The target is the KfrA N-terminal DNA-binding domain-containing protein from Catenovulum agarivorans.

Target sequence: MSNIEQAIQSALNTICELHQQNKNISVASVKNHNPLPLPLPAITRAITAFKENPQSYLDTWQENHQSDTVVEIPPVNNTNKALEQRVSQLEQQVAELQKVLAQLQNKAS

Starting minibinder sequence: NNPPPTPDEIEDMAIIRREGRQMSDEMLAAWALDMARLARTPDSSRTASMVIDVILSVLREPAAA

Backbone model:
């Protein structure tokens, strides 16, 4: 059982609570609402994971708590073209990161 | 030409930058790669891209002498 996995689960629980309260989900709001000092990588992973499939996390959270029903999420305002553009942007950012890593390794002896 | 960040995103960017300066270059790069691997939707990709941009900015800061 890893500390990062525990932190991600705690952040996801907080995200579901924020969603139930109709509050914004952000790094700042998760930190403010969660009693534990969570590492930023765990918070950002939890927010990203929630956005991938919010209904799945809300369903699991509901089993453990009384919650408001999951509100209909408008699933298809985005077109395939918008998705392809965001994937391409991420691929460019990964390429830049790989170049930075190569420079760091070259610098280190 | 990209839409500007929201006030929440601006605050999150400041938090990420401040705490990112306390992290090693290797930790920052690993964090950015994890974000890129996770994002598969437009909403998650916007979040991941924001985090990666801030991390790259921190990595490009010169270490003082």
């Amino acid at each position: 059982m890893s500390n990062i996995e525990q932190a991600i689960q705690s952040a996801l629980n907080t995200i579901c609570e924020l969603h139930q309260q109709n509050k914004n989900i952000s790094v700042a709001s998760v930190k403010n609402h969660n009693p534990l000092p969570l590492p930023l990588p765990a918070i950002t992973r939890a927010i990203t994971a929630f956005k991938e499939n919010p209904q799945s996390y809300l369903d699991t959270w509901q089993e453990n708590h009384q919650s408001d029903t999951v509100v209909e999420i408008p699933p298809v305002n985005n077109t395939n073209k918008a998705l392809e553009q965001r994937v391409s942007q991420l691929e460019q950012q990964v390429a830049e990161l790989q170049k930075v890593l190569a420079q760091l390794q070259n610098k280190a002896s | 030409n990209n839409p500007p960040p929201t006030p929440d995103e601006i605050e999150d960017m400041a938090i990420i930058r401040r705490e990112g300066r306390q992290m090693s270059d290797e930790m920052l790069a690993a964090w950015a790669l994890d974000m890129a691997r996770l994002a598969r939707t437009p909403d998650s990709s916007r979040t991941a891209s924001m985090v990666i941009d801030v991390i790259l900015s921190v990595l490009r800061e010169p270490a003082a002498a």

All structures and binding outcomes described here were predicted by computation, and none was measured in an assay.

## Mutant 1: L33R+P62R

Binder Leu33, in helix 2, rested against target Leu97, while Pro62, in helix 3, had no lasting partner. Predicted binding was stronger, and the mutant became the parent sequence. Arg33 only grazed target Leu97, but the backbones of binder Arg62 and Ala63 now hydrogen-bonded to target Lys107. Removing proline may have let the helix end settle against the target.

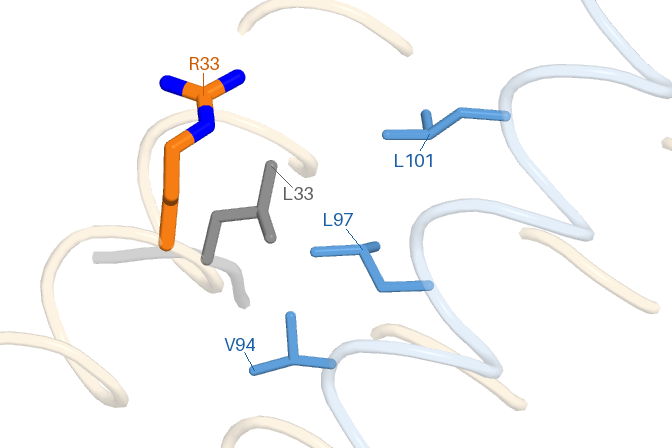
L33R with target Val94, Leu97 and Leu101, showing the old side chain in gray, the new one in orange and target residues in blue. In every panel, a dashed line is a polar contact in that particular model; a bond that most other predictions lack is treated as absent in the text.

## Mutant 2: I15L+A63L

Ile15, in binder helix 1, touched target Ala28, Lys31 and Leu40, and binder Ala63 met target Leu104 and Lys107. This mutant was expected to be a stronger binder, and both substitutions were carried forward. Leu15 retained only target Ala28, whereas Leu63 added target Gln103 to its partners. The larger side chain at 63 plausibly covered more of the target helix, though neither substitution was tested alone.

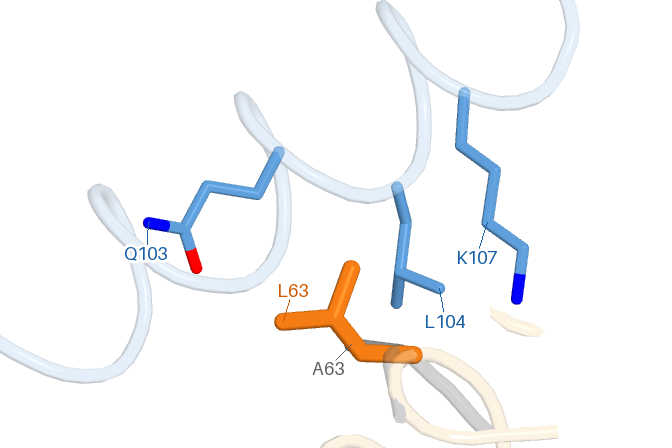
A63L with target Gln103, Leu104 and Lys107.

## Mutant 3: S45L+D53S

In binder helix 3, Ser45 lay against target Arg86 and Asp53 hydrogen-bonded to target Gln93. Predicted binding was essentially unchanged, so the parent sequence stayed. Binder Leu45 and Ala36 reached target Leu90, while Ser53 lost the hydrogen bond. A hydrophobic gain may have offset a polar loss.

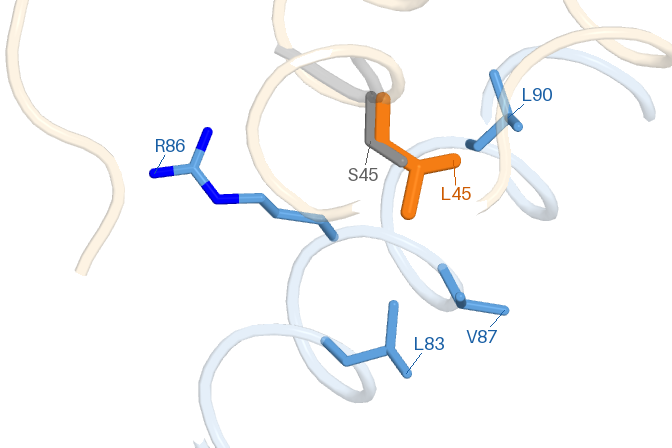
S45L with target Arg86 and Leu90.

## Mutant 4: R33L+D43N+L59V

Binder Arg33 brushed target Leu97 and Leu101, Asp43 met target Lys51, and Leu59 sat against target Leu101 and Leu104. The substitutions weakened predicted binding and were dropped. Leu33 found target Val94, Asn43 largely left target Lys51, and Val59 shifted to target Leu97, Val100 and Leu101. Losing a negative charge beside lysine or shortening residue 59 could each have contributed.

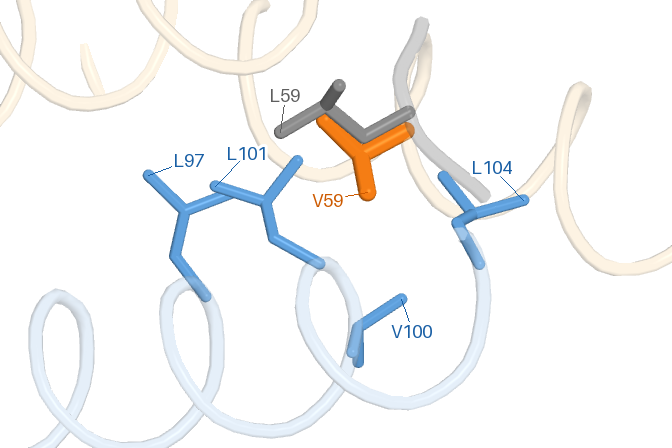
L59V with target Leu97, Val100, Leu101 and Leu104.

## Mutant 5: A29F+D53S

Ala29, in binder helix 2, touched target Leu101, and Asp53 bonded to target Gln93. The result was expected to be a weaker binder and was set aside. Phe29 added target Leu97, but binder Leu59 lost target Leu101, and Ser53 again lacked the hydrogen bond. The bulky ring may have displaced a useful neighbor.

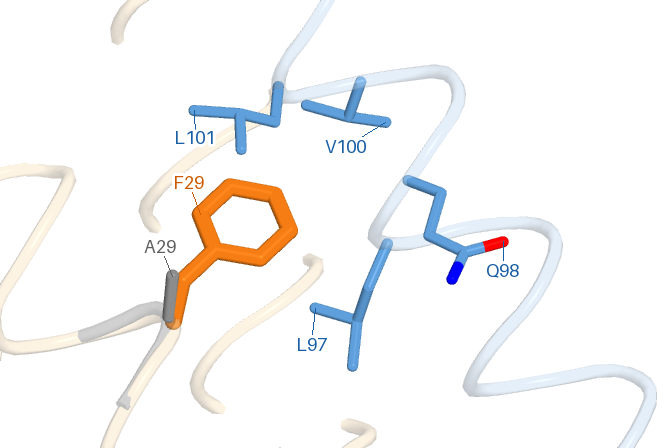
A29F with target Leu97 and Leu101.

## Mutant 6: N2P+L38S

Binder Asn2, in the N-terminal loop, skimmed target Gln89, and Leu38, in helix 2, leaned on target Arg45. With predicted binding about level, the parent sequence was retained. Pro2 had no stable partner and Ser38 made only glancing contacts, suggesting that neither original side chain contributed much.

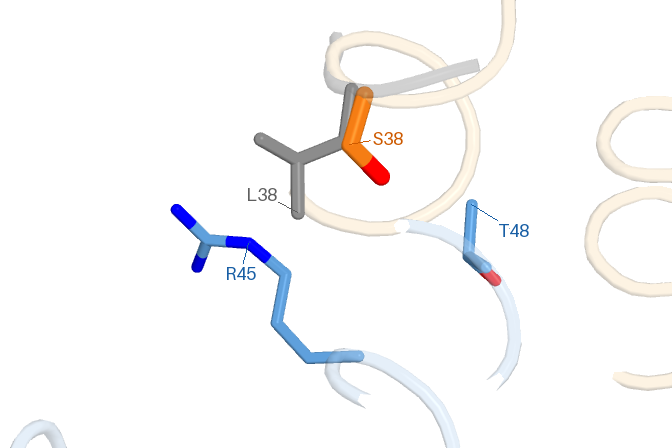
L38S with target Arg45 and Thr48.

## Mutant 7: N2H+S49N+L56S

Binder Asn2 lay near target Gln89. In helix 3, Ser49 hydrogen-bonded to target Gln89 and Gln93, and Leu56 covered target Glu96 and Leu97. Predicted binding was weaker, and the mutant was discarded. His2 found no partner, Asn49 lost the hydrogen bonds, and Ser56 scarcely reached target Leu97. The cost probably came from loosening polar and hydrophobic contacts along the same helix.

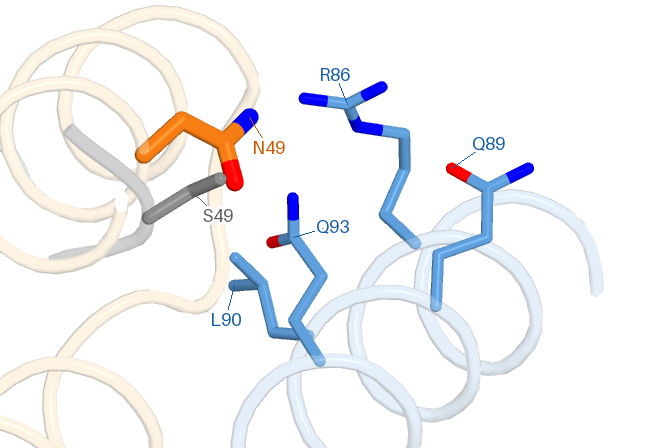
S49N with target Gln89, Leu90 and Gln93.

## Mutant 8: E19I+W31N

Binder Glu19, in helix 1, hydrogen-bonded to the backbone of target Leu40. Trp31, in helix 2, lay across target Leu40, Pro41 and Thr44, also bonding to that threonine. Predicted binding was far weaker, and the parent sequence stood. No reliable bound arrangement emerged, so new contacts could not be assigned. Asparagine probably could not replace the broad indole surface, although losing Glu19 may also have mattered.

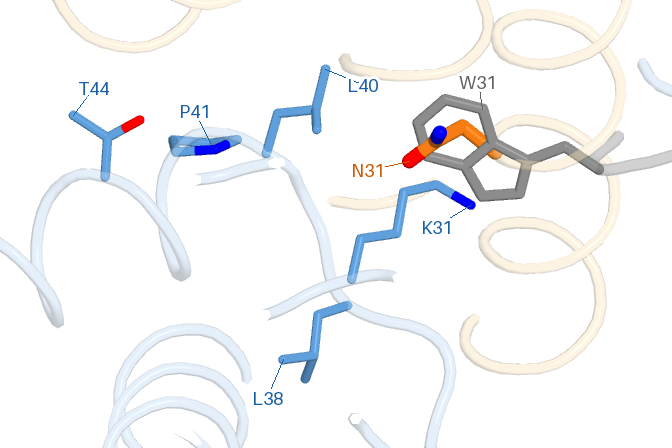
W31N with target Leu40, Pro41 and Thr44.

## Mutant 9: S49D+I52V

Binder Ser49 bonded to target Gln89 and Gln93, and Ile52, a helical turn away, touched the latter. Expected to be a weaker binder, this mutant was not kept. Asp49 still bonded to both glutamines and added a salt bridge to target Arg86, while Val52 held its contact. However, target Gln93 lost hydrogen bonds to binder Asp53 and the backbone of residue 49, which may have outweighed the new charge pair.

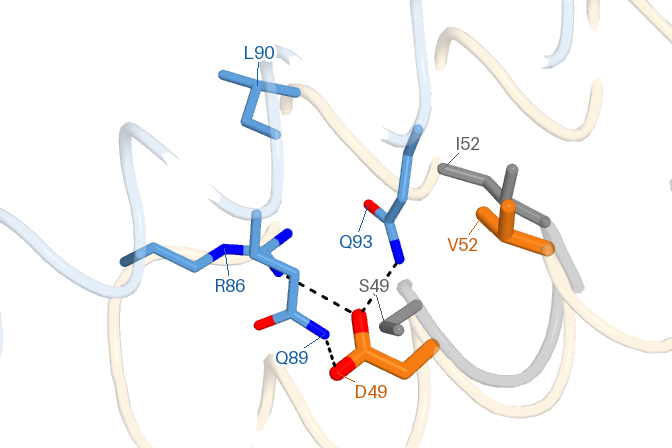
S49D+I52V with target Arg86, Gln89 and Gln93.

## Mutant 10: L38S+P42I+S45L

Binder Leu38 touched target Arg45. Early in helix 3, Pro42 grazed target Asn78 and Arg86, and Ser45 met that same arginine. Predicted binding strengthened, making this the parent sequence. Ser38 made little contact, but Ile42 nestled against target Ala82, Leu83 and Arg86, and Leu45 against target Arg86 and Leu90. Together they probably extended the hydrophobic face along the target helix.

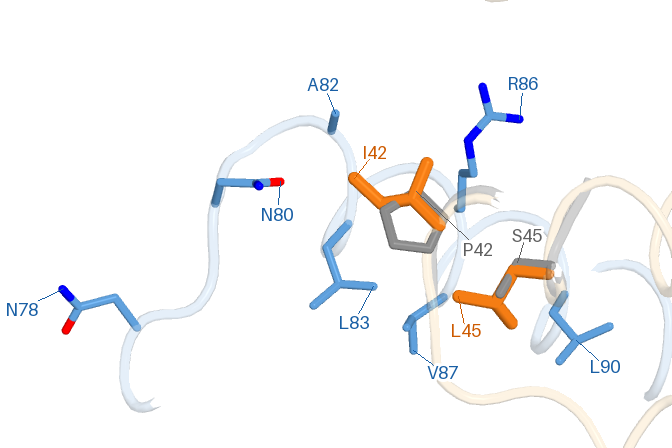
P42I+S45L with target Ala82, Leu83, Arg86 and Leu90.

## Mutant 11: D8H+R33A+L56M

Binder Asp8, in helix 1, hydrogen-bonded to target Asn24 and touched target Ser26. Arg33 skimmed target Leu97 and Leu101, and Leu56 contacted target Gln93, Glu96 and Leu97. Weaker predicted binding ruled this mutant out. Met56 kept the same partners and Ala33 had none, while His8 touched target Asn24 without the hydrogen bond, one plausible source of the decline.

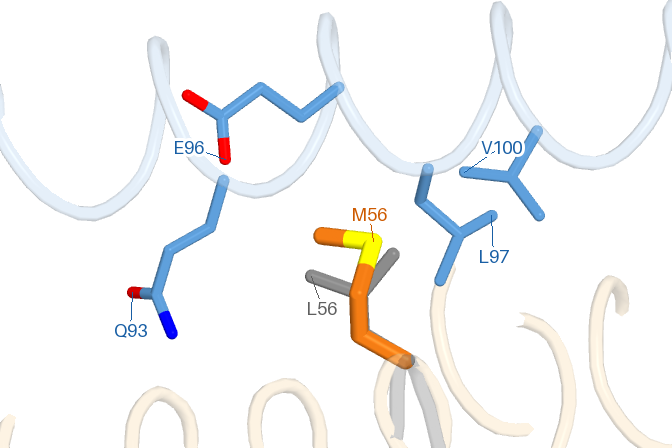
L56M with target Gln93, Glu96 and Leu97.

## Mutant 12: D25T+I42P

Binder Asp25, in helix 2, lay at the fringe of target Leu101 and Leu104, and Ile42 met target Ala82, Leu83 and Arg86. Predicted binding hardly moved, and the parent sequence remained. Thr25 stayed peripheral, while Pro42 touched target Asn78 and Leu83 and bonded through its backbone to target Arg86. Ile42 alone therefore seemed unlikely to explain the gain in mutant 10.

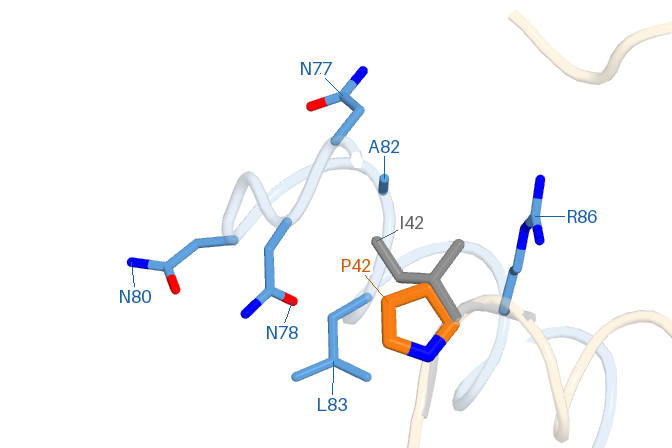
I42P with target Asn78, Leu83 and Arg86.

## Mutant 13: D34M+A65L

Binder Asp34, in helix 2, formed a salt bridge with target Arg45, and the backbone of terminal Ala65 bonded to target Lys107. The pair gave weaker predicted binding and was dropped. Leu65 preserved the backbone bond. Met34 touched target Pro41 and Arg45, but this nonpolar contact apparently could not replace the charge pairing.

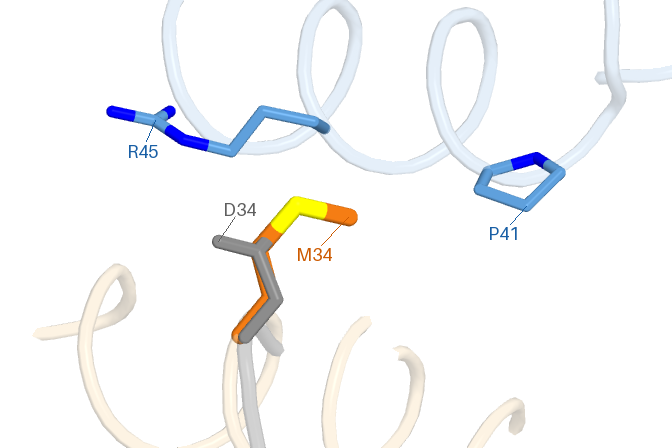
D34M with target Pro41 and Arg45.

## Mutant 14: D12I+R46D

Binder Asp12, in helix 1, hydrogen-bonded to the backbone of target Val27 and Ala28. Arg46, in helix 3, sat beside the similarly charged target Arg86. This mutant was expected to be a far weaker binder and was discarded. Asp46 gained a salt bridge to that arginine, but Ile12 lost the backbone bonds, and binder Asp8, Glu11 and Leu15 also lost contacts. Aspartate suits the exposed backbone amides at the start of a helix, so Asp12 probably anchored this region by capping the target helix.

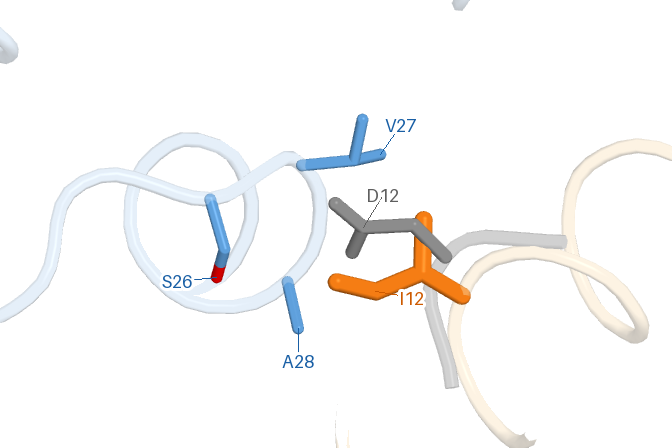
D12I with target Ser26, Val27 and Ala28.

## Mutant 15: D25L+L45Y

Binder Asp25 brushed target Leu101 and Leu104, while Leu45 rested on target Arg86 and Leu90. Predicted binding fell sharply, leaving the parent sequence in place. Leu25 engaged both its neighboring leucines and Tyr45 kept the old partners, though binder Thr41 lost its backbone bond to target Glu52. The contacts did not explain so large a drop.

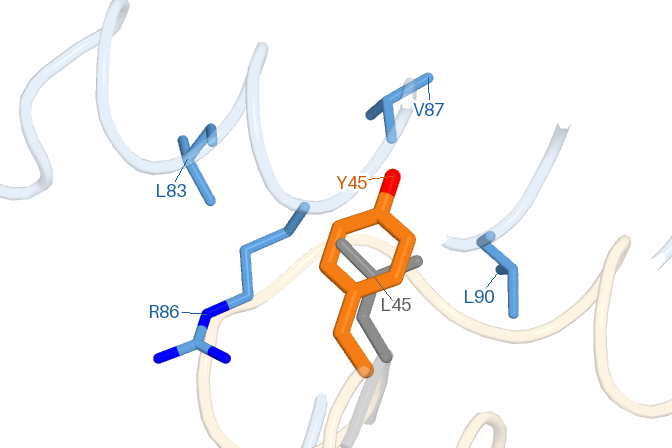
L45Y with target Arg86 and Leu90.

## Mutant 16: D12E+R33F

Binder Asp12 bonded to the backbone of target Val27 and Ala28, and Arg33 grazed target Leu97 and Leu101. Binding was predicted to be much weaker, and neither substitution was kept. Phe33 gained contact with target Leu97, Gln98 and Leu101. Glu12, however, lost the bond to target Ala28, and binder Asp8 lost its bond to target Asn24. Position 12 may need aspartate's length as well as its charge.

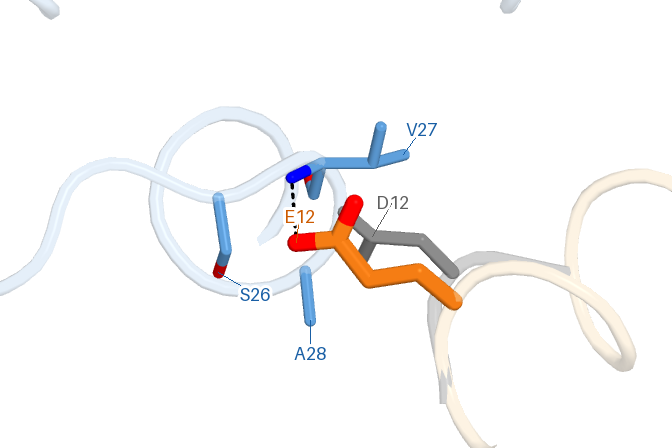
D12E with target Ser26, Val27 and Ala28.

## Mutant 17: D12P+A39G+R60Y

Binder Asp12 held the backbone of target Val27 and Ala28, loop residue Ala39 skimmed target Thr48 and Glu52, and Arg60, in helix 3, paired with target Glu96. The mutant, expected to be a far weaker binder, was set aside. Pro12 merely touched target Val27, Gly39 remained marginal, and Tyr60 traded the salt bridge for contact with target Val100. Both polar losses were plausible causes.

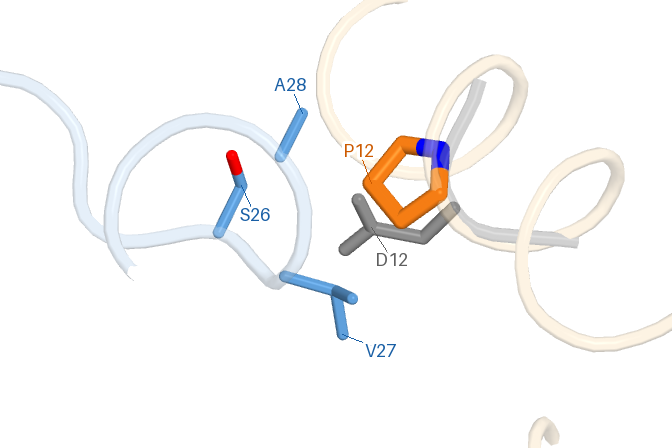
D12P with target Ser26, Val27 and Ala28.

## Mutant 18: I16L+I42V+S44T

Binder Ile16, in helix 1, lightly met target Leu40 and Thr44, and Ile42 touched target Ala82, Leu83 and Arg86. Binder Ser44 sat among target Thr48, Lys51 and Glu52, hydrogen-bonding to the glutamate. Predicted binding was far weaker, so the parent sequence stayed. Leu16 engaged target Leu40, and Val42 and Thr44 kept their partners, but binder Thr41 lost target Glu52 and Met35 lost target Arg45. Threonine's extra methyl may have disturbed the adjoining loop, although no variant isolated it.

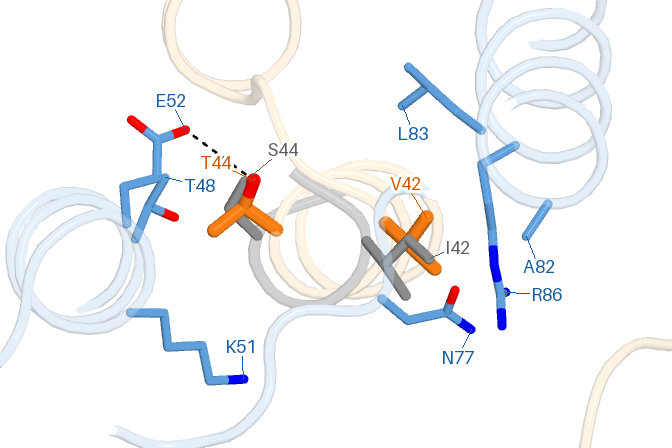
I42V+S44T with target Thr48, Lys51, Glu52, Leu83 and Arg86.

## What the predictions favor

The best design was mutant 10, carrying I15L+L33R+L38S+P42I+S45L+P62R+A63L. Its predicted binding was far stronger than that of the starting design, and its interface was modelled with confidence.

Final sequence: NNPPPTPDEIEDMALIRREGRQMSDEMLAAWARDMARSARTIDSLRTASMVIDVILSVLRERLAA

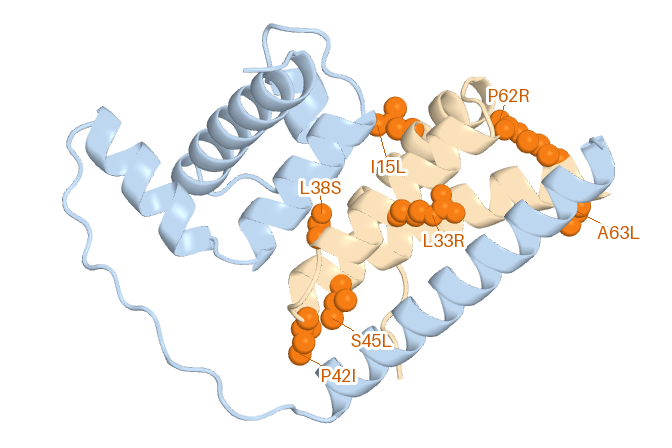
The final complex, with the target in pale blue, the binder in pale orange and side chains that differ from the start as orange spheres.

Because substitutions came in groups, preferences at single positions remain inferences. Along the target helix running from Ala82 to Lys107, the predictions favor aliphatic side chains at binder positions 42, 45, 56, 59 and 63, with proline tolerated at 42. They also favor a small residue at 29 and binder Ser49 facing target Gln89 and Gln93.

On the target's N-terminal region, they favor precise partners: binder Asp12 for the backbone of target Val27 and Ala28, Asp8 for target Asn24, Glu19 and Trp31 around target Leu40, Asp34 for target Arg45, and a compact Ser44 beside target Glu52. They argue against replacing Asp12, even with glutamate, placing aromatic rings at binder positions 29, 33 or 45, and giving up well-placed polar bonds simply to add contact surface.